Antibody binding to a Thermosporothrix head-tail adaptor protein

The surface covered by this antibody Fv ran from the target's N-terminal segment along a helix rich in nonpolar side chains, then across neighboring strands and loops. The target was a head-tail adaptor protein from Thermosporothrix. All structures and binding effects described here were computed, and none were measured.

Target sequence: MTIISDEDLQAFSDLATELALKDMCDVLRETRTPDGQGGTEITWTVVATVPCALIDSGQSPQEVVIAERLQGKTLKRLLVPRLTDIRGADRLRINGITYKVIDLYDPTSYEVLRRVAVEQLA

Starting heavy and light chains: VH: EVKLQESGAELVKPGASVKLSCKASGYTFTHYYMDWVKQRPGQGLEWIGNIYPGNGKTNYNEKFKNKATLTVDTSSSTAYMQLSSLTSDDSAVYYCARSWTTSRKGLYQSMDFWGQGTSVTVSS VL: DIVMTQSQKFMSTSVGDRVSITCKASQNIDVFVSWYQQKPGKSPKPLIYWAELRQTGVPDRFTGSRSGTDFTLTISNVQSEDLADYFCEQSLSTPYTFGAGTKLELK

The two are predicted to dock like this:
């Protein structure tokens, strides 16, 4: 199987993003600031807003294992542009609903979008 | 506006070959796969294969690898399918359809635009 | 080859109703199912990709869902223009394969 160059990979990623990612995702990151009273305040700052698609999880071996650990809560698959910086402690807000990151998966040389396992918080 | 214009209907004799064309416009031809699909009356849809115009790489349904040959001409944004050694089983409507993917290997495709179809009739 | 089975060849409904067309995959295909509409004498029109996402321009009365290897296209508030054949397709692995189709008829 022929591996396409890094430039071609980004072109495929841009196309898939335009065609498939029809929602918007706010990436929320914990920020700690002094509260002026000797402690710290934890706030969630939007560090990026990216296109996304949120779908029910598939049936990959990894998703089956993760879904068992969720004990009845619904696992979802989030797709975002390939180079989106999402970290394990981030929260993700899509159409007003907040999700937590469950798994970031290892990237592959041939996938053109970033896949994230998420669970709705409330 | 995306458009896939397929060539006109074909009436051909058994044993002959035919070359069908699919001219693309309204998008960057080398950024999408082009898929070909066969539809016989009452037989549903069969995927023949696809080609990536960016590098000419093809994937064939094993059923069609000795029947169909997929090529492209990037200068004219045209995809071609040649059908060889025609028999009555080859009488069908043939569609081209562009597809996009989440994999550089041509996997996980979605056909998002179809041509109008080309009717091929093989008569003895 | 992965077999996509649409067990109902025909379905009758009335304008304003909700109808569900089903498709079963012979093996795990993740979410890689598309749905197409085909009217007589026309080419297939894409409706749904990745089991549940609508193609651009498709009305929101068309929804897709998945339960395991069972896939469903639901048409709410059926309109007279929805009279057509409906096909599922798997695109996880080559050769890509289609269901035999379900013909939706209005009374």
């Amino acid at each position: 199987m022929t591996i396409i160059s890094d430039e071609d990979l980004q072109a495929f990623s841009d196309l898939a993003t335009e065609l498939a990612l029809k929602d918007m995702c706010d990436v929320l990151r914990e920020t700690r600031t002094p509260d002026g009273q000797g402690g710290t305040e934890i706030t969630w700052t939007v560090v990026a807003t990216v296109p996304c698609a949120l779908i029910d999880s598939g049936q990959s071996p990894q998703e089956v294992v993760i879904a068992e650990r969720l004990q009845g809560k619904t696992l979802k698959r989030l797709l975002v542009p390939r180079l989106t910086d999402i970290r394990g402690a981030d929260r993700l807000r899509i159409n007003g609903i907040t999700y937590k990151v469950i798994d970031l998966y290892d990237p592959t040389s041939y996938e053109v979008l970033r896949r994230v396992a998420v669970e709705q918080l409330a | 506006e995306v458009k896939l214009q397929e060539s006109g209907a074909e009436l051909v004799k058994p044993g002959a070959s035919v070359k069908l064309s699919c001219k693309a416009s309204g998008y960057t031809f080398t950024h999408y796969y082009m898929d070909w699909v066969k539809q016989r009356p009452g037989q549903g849809l069969e995927w023949i294969g696809n080609i990536y115009p960016g590098n000419g790489k093809t994937n064939y349904n094993e059923k069609f690898k000795n029947k169909a040959t997929l090529t492209v001409d990037t200068s004219s944004s045209t995809a071609y399918m040649q059908l060889s050694s025609l028999t009555s089983d080859d009488s069908a409507v043939y569609y081209c359809a562009r597809s996009w993917t989440t994999s550089r290997k041509g996997l996980y495709q979605s056909m998002d635009f179809w041509g109008q179809g080309t009717s091929v009739t093989v008569s003895s | 080859d992965i077999v996509m089975t649409q067990s109902q060849k025909f379905m009758s409904t009335s304008v304003g109703d909700r109808v569900s067309i089903t498709c079963k995959a012979s093996q795990n295909i993740d979410v890689f199912v598309s749905w197409y509409q085909q009217k007589p004498g026309k080419s297939p029109k894409p409706l749904i990709y990745w089991a549940e996402l609508r193609q651009t321009g498709v009305p929101d009365r068309f929804t897709g869902s998945r339960s395991g290897t069972d896939f469903t296209l639901t048409i709410s508030n059926v309109q007279s223009e929805d009279l057509a054949d409906y096909f599922c397709e798997q695109s996880l692995s080559t050769p890509y394969t289609f269901g035999a189709g379900t013909k939706l008829e209005l009374k």

Numbering ran sequentially along each chain, without an antibody numbering scheme. Each round applied several substitutions to the incumbent, the best design up to that point.

Round 1 combined heavy-chain W100->M and S103->Y with light-chain Y49->F. W100 lay against target L19 and A20, S103 grazed target Y110 and V112, and Y49 both rested on target A20 and hydrogen-bonded to its backbone. For this set, predicted binding was far lower, and the starting design stayed. The variant could not be placed reliably on the target. Methionine lacks tryptophan's broad face and phenylalanine lacks tyrosine's hydroxyl, so either loss may have mattered.

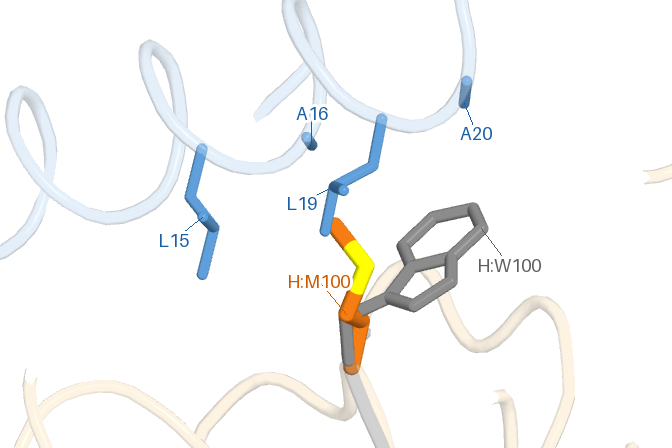
Heavy-chain W100->M is overlaid on the earlier pose near target L15, A16, L19 and A20, with the old side chain gray, the new one orange and target residues blue. Here and below, any dashes link polar atoms that lie close in one sampled model; the text goes by what most predictions agree on, which may be fewer bonds.

Round 2 tried heavy-chain Y32->L and Q109->I with light-chain L92->Y. Y32, in CDR-H1, touched target L15 and L19, while the other two made no lasting contact. I'd call this set a predicted winner, and it became the incumbent. L32 kept only the L15 contact, I109 settled against target L19 and A20, and Y92 remained off the target. Heavy-chain T102 lost target L113, and heavy-chain K105 lost target Y110. Putting isoleucine against a nonpolar helix face plausibly outweighed these losses, although no substitution was tested alone.

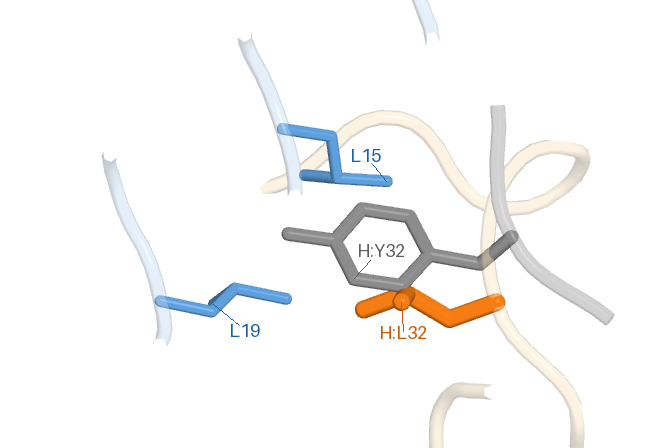
Heavy-chain Y32->L is shown with target L15 and L19.

Round 3 brought heavy-chain I109->K and D112->E with light-chain N28->G and Y49->G. I109 covered target L19 and A20, and D112 brushed L19. N28 touched target Q59, while Y49 met target K22 as well as holding A20. These substitutions yielded a far looser predicted binder, with no dependable pose, and were dropped. A charge beside nonpolar residues and the removal of the tyrosine ring were both plausible costs.

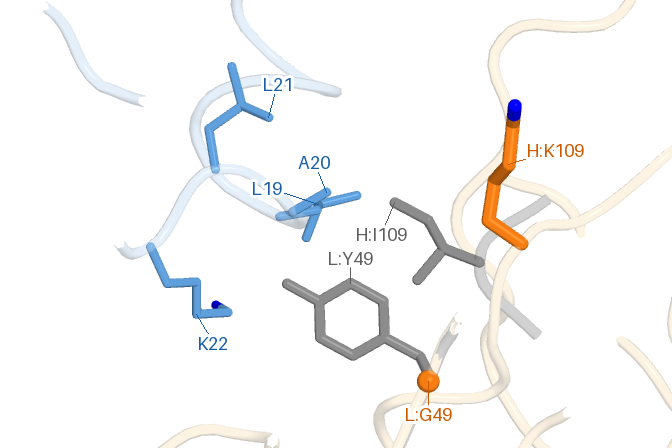
Light-chain Y49->G and heavy-chain I109->K are overlaid on the earlier pose near target L19, A20, L21 and K22.

Round 4 paired heavy-chain W100->M with light-chain V31->Q. W100 now spanned target L15, A16, L19 and V112, and V31 leaned on target I55. The variant was predicted to be a much worse binder than the incumbent and was discarded. Its position on the target was uncertain. As in round 1, a flexible methionine may have covered the helix less well than a rigid ring, but the polar glutamine beside I55 was also suspect.

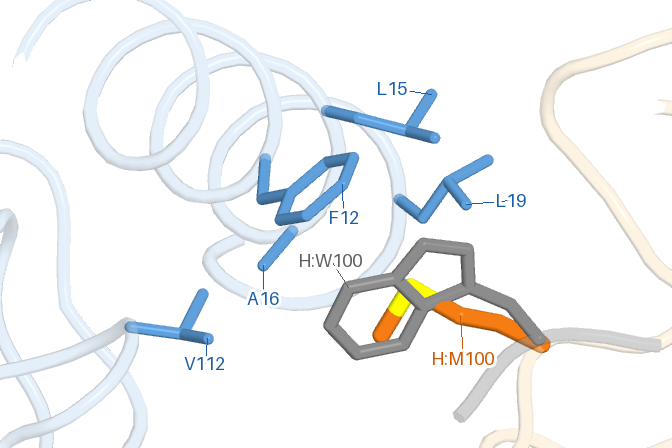
Heavy-chain W100->M is overlaid on the earlier pose near target F12, L15, A16, L19 and V112.

Round 5 made light-chain D30->W and Y49->A. D30 formed a salt bridge with target R77 and a hydrogen bond to the backbone of target Q59, despite the like charge of target E63 nearby. Y49 held target A20 and K22. Per the model, the pair probably lowered affinity sharply, so the incumbent stood. No reliable pose emerged. Tryptophan cannot form a salt bridge and alanine has no hydrogen-bonding side chain, so two anchors were likely lost together.

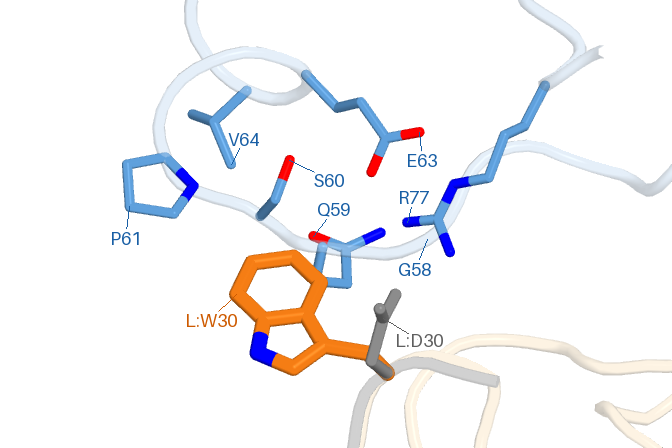
Light-chain D30->W is overlaid on the earlier pose near target G58, Q59, S60, E63 and R77.

Round 6 joined heavy-chain L107->V to light-chain V31->Q. L107 rested on target V112 and L113, and V31 on target I55. Predicted binding trailed the incumbent's by a wide margin, and neither substitution was kept. The complex was poorly defined. Sharing V31->Q with round 4 suggested that glutamine suited the I55 patch poorly, without clearing either partner substitution.

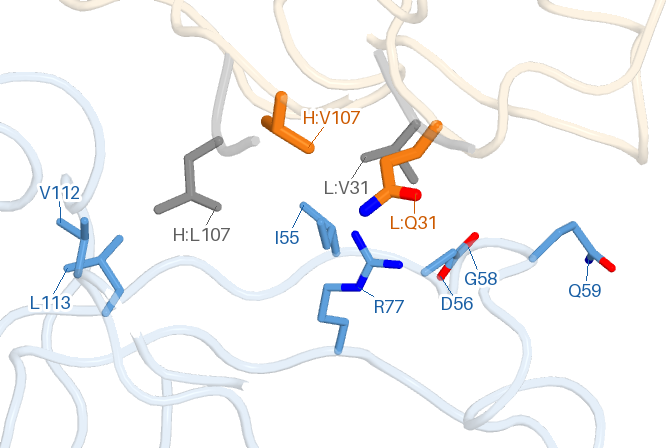
Heavy-chain L107->V and light-chain V31->Q are overlaid on the earlier pose near target I55, R77, V112 and L113.

Round 7 combined heavy-chain R104->E, L107->P and I109->N with light-chain E52->L. R104 skimmed target T2 and E111, L107 met target V112 and L113, and I109 met target L19 and A20. E52 touched target I55 and D56, hydrogen-bonding to the latter's backbone despite their like charges. For this set, computed binding was far lower, and it was set aside without a credible pose. Proline may have distorted CDR-H3, and leucine could not supply E52's side-chain hydrogen bond.

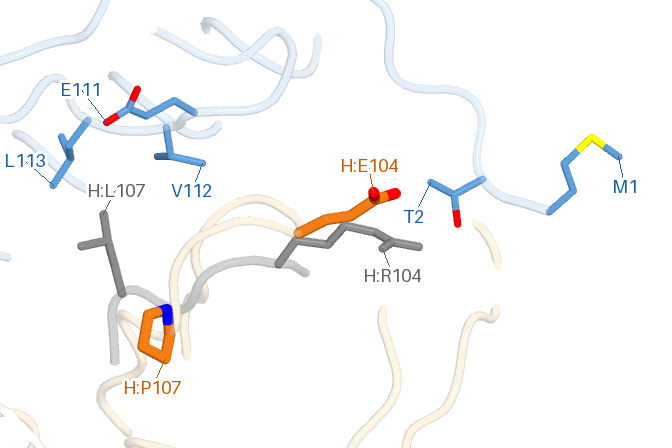
Heavy-chain R104->E and L107->P are shown with target M1, T2, E111, V112 and L113.

Round 8 tested heavy-chain T102->M and R104->G with light-chain Y49->V. T102 lightly touched target E111 and V112, R104 did the same at target T2 and E111, and Y49 held target A20 and K22. I'd call this a heavy loser in the prediction, leaving the incumbent unchanged. The binder found no well-defined position. A fourth replacement of Y49 had now accompanied a large loss, hinting that both its ring and its hydroxyl mattered.

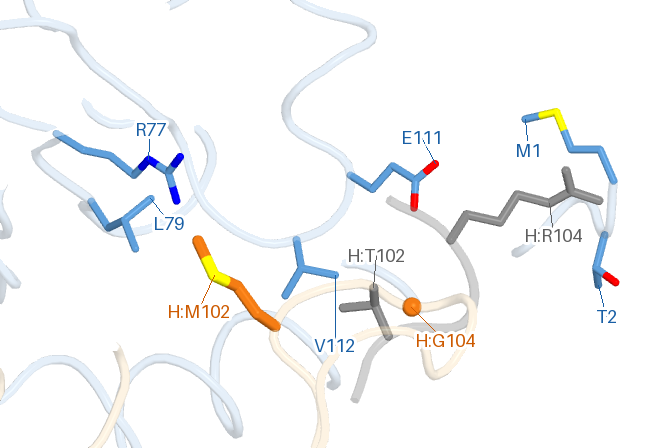
Heavy-chain T102->M and R104->G are overlaid on the earlier pose near target M1, T2, E111 and V112.

Round 9 made heavy-chain T101->S and S103->G, at CDR-H3 positions with no stable target contact. The pair yielded a tighter predicted binder, which took over as incumbent. Neither new residue engaged the target, but heavy-chain W100 gained a hydrogen bond to the backbone of target F12. Smaller neighbors may have let the loop seat the tryptophan differently.

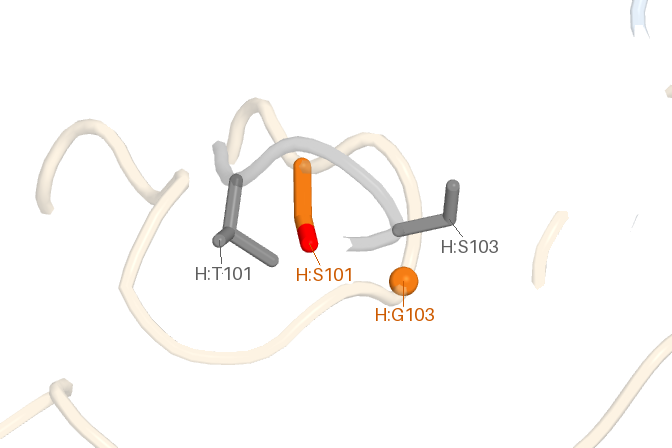
Heavy-chain T101->S and S103->G are shown, with no target residue close enough to draw.

Round 10 introduced heavy-chain R98->W and K105->D. R98 only grazed target L19, and K105 had no persistent contact. This variant was modelled as a far worse binder than the incumbent and was not retained. It had no trustworthy pose, and the sparse original contacts did not explain the loss.

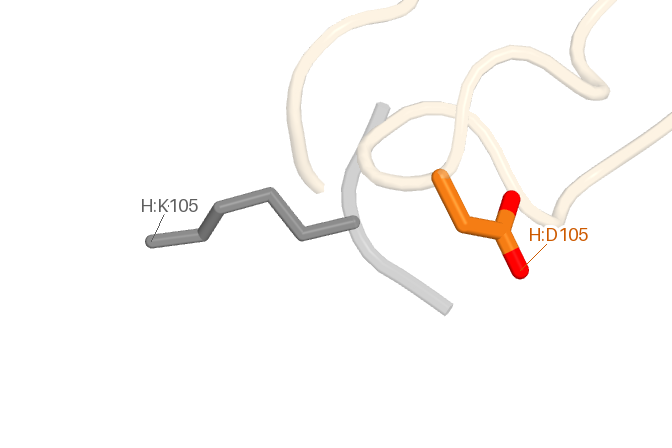
Heavy-chain K105->D is overlaid on the earlier pose, with no target residue close enough to draw.

Round 11 paired light-chain V31->L and E52->Y. V31 sat at the edge of contact with target I55, S57, G58 and R77. E52 lay on I55 and hydrogen-bonded to the backbones of target D56 and S57, with a further bond to S57. Per the model, affinity probably fell steeply, and the incumbent remained. No convincing complex formed. Two larger side chains may have crowded this region while disrupting the glutamate's bonds.

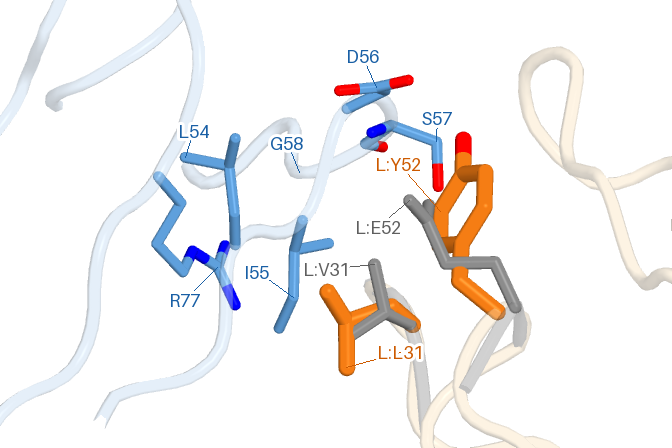
Light-chain E52->Y and V31->L are overlaid on the earlier pose near target I55, D56, S57, G58 and R77.

Round 12 combined heavy-chain R104->K and I109->Q with light-chain D30->E and L53->F. R104 brushed target Y110, I109 touched target A16 and A20, D30 bonded to target Q59 and R77, and L53 rested on target I55. Predicted binding lagged far behind the incumbent's, and the set was dropped. The pose was unresolved. Although every charge was preserved, shape may have mattered: glutamate reaches farther than aspartate, and phenylalanine needs more room than leucine.

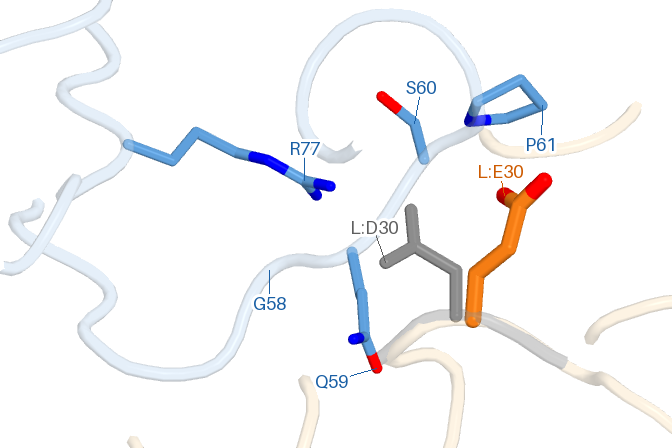
Light-chain D30->E is overlaid on the earlier pose near target G58, Q59, S60 and R77.

Round 13 tried heavy-chain G106->S and I109->T with light-chain V31->L and E52->M. G106 was off the target, I109 met target A16 and A20, V31 skirted target I55, and E52 bonded to target D56 and S57. For these substitutions, expected binding was much lower, so none carried forward. Again no firm pose was found. The repeat of round 11's pattern pointed to enlarging V31 or losing E52's carboxylate, without separating the two.

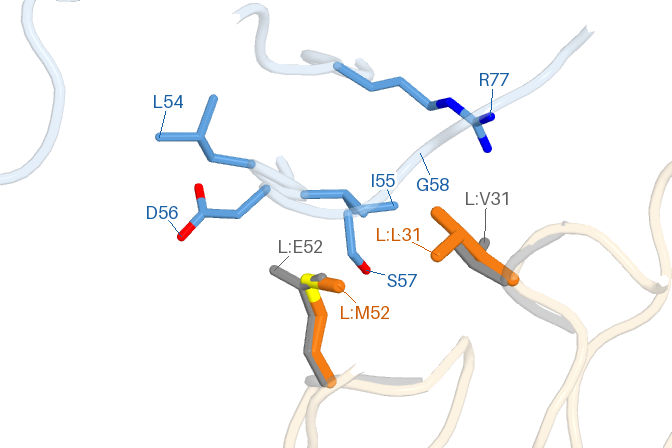
Light-chain E52->M and V31->L are overlaid on the earlier pose near target I55, D56, S57, G58 and R77.

Round 14 made heavy-chain R98->W, G103->S, K105->D and L107->Q. R98 grazed target L19, and the others had no lasting contact in the incumbent. I'd call the combination a predicted winner, and it became the new incumbent. The pose shifted. D105 reached target M1 and S103 brushed target I4, Y110 and V112, while W98 and Q107 stayed clear. Heavy-chain Y27, H31 and Y33 gained target L15, A11 and I4, respectively, whereas heavy-chain W100 lost target F12, including the hydrogen bond, and L15.

Broader CDR-H1 coverage may have explained the gain. R98->W and K105->D had fared badly on the same incumbent in round 10, so G103->S, L107->Q or both made the difference, perhaps by reshaping the loop.

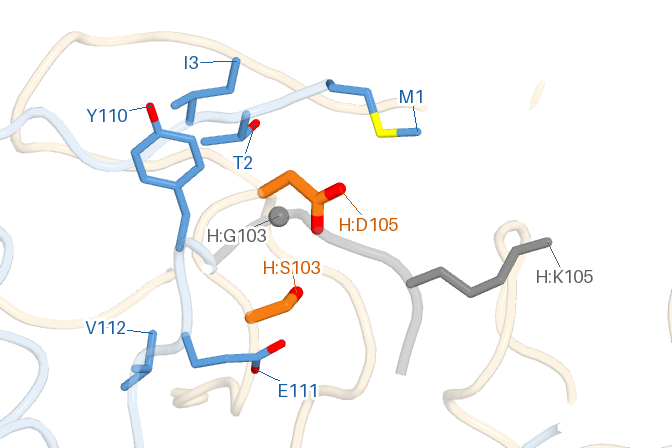
Heavy-chain K105->D and G103->S are shown near target M1, Y110 and V112, with the old binder overlaid on the new pose.

Round 15 combined heavy-chain Y27->R with light-chain D30->E, E52->K and L53->V. Y27 lay on target L15 and L19, and D30 touched target G58 and bonded to target Q59 and R77. E52 bonded to the backbone of target D56, and both E52 and L53 touched target I55. The set yielded a far looser predicted binder and was rejected. No secure placement was found. Arginine was probably a poor partner for the leucines, and any attraction between lysine and D56 was evidently not enough to rescue the set.

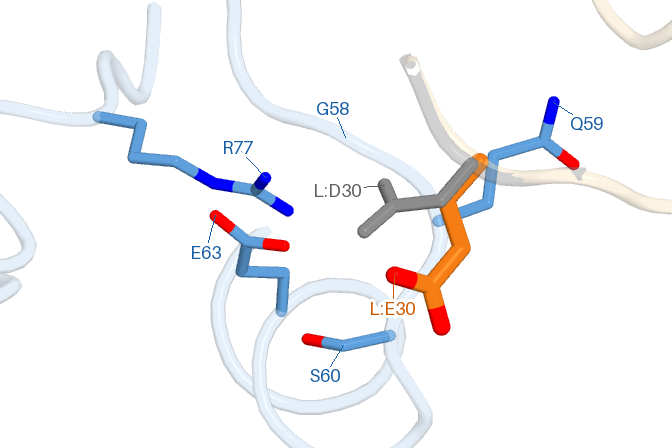
Light-chain D30->E is overlaid on the earlier pose near target G58, Q59, S60, E63 and R77.

The best design overall came from round 14, with a confidently modelled interface and far better predicted binding than the start. It carried heavy-chain Y32->L, R98->W, T101->S, K105->D, L107->Q and Q109->I, plus light-chain L92->Y.

Final sequences: VH: EVKLQESGAELVKPGASVKLSCKASGYTFTHLYMDWVKQRPGQGLEWIGNIYPGNGKTNYNEKFKNKATLTVDTSSSTAYMQLSSLTSDDSAVYYCAWSWSTSRDGQYISMDFWGQGTSVTVSS VL: DIVMTQSQKFMSTSVGDRVSITCKASQNIDVFVSWYQQKPGKSPKPLIYWAELRQTGVPDRFTGSRSGTDFTLTISNVQSEDLADYFCEQSYSTPYTFGAGTKLELK

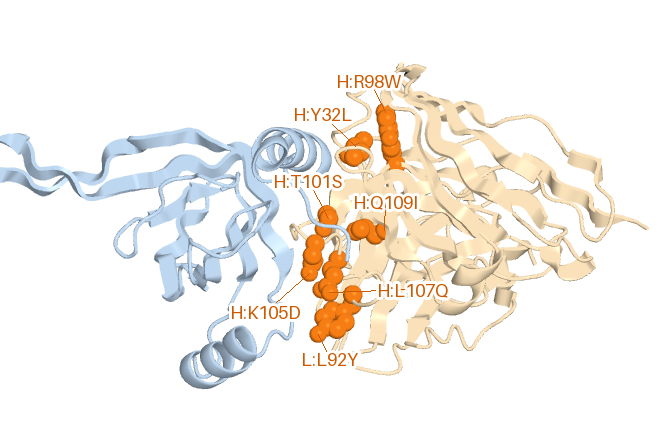
The final complex shows the target in pale blue, the binder in pale orange and side chains differing from the start as orange spheres.

The predictions favored aromatic and aliphatic cover for target I4, F12, L15, L19 and A20, supplied by heavy-chain Y27, L32, Y33, Y52, W100 and F113 and light-chain W50. Heavy-chain R104 bridged the target's N-terminal segment and Y110 through backbone hydrogen bonds and formed a salt bridge with target D6, while heavy-chain T102 paired with the backbone of target V112. On the light chain, the favored residues were tyrosine at 49 for the backbone of target A20, a short acid at 30 for target R77 and Q59, glutamate at 52 for the backbone of target D56, and modest aliphatic side chains at 31 and 53 for target I55.

The predictions disfavored sets that replaced these light-chain residues, even conservatively, swapped heavy-chain W100 or R104, or put charges against the nonpolar helix face. Because substitutions always came in groups, each of these cautions remained an inference. Gains came mainly from the CDR-H3 positions around the anchors, where a substitution's predicted value depended on its neighbors.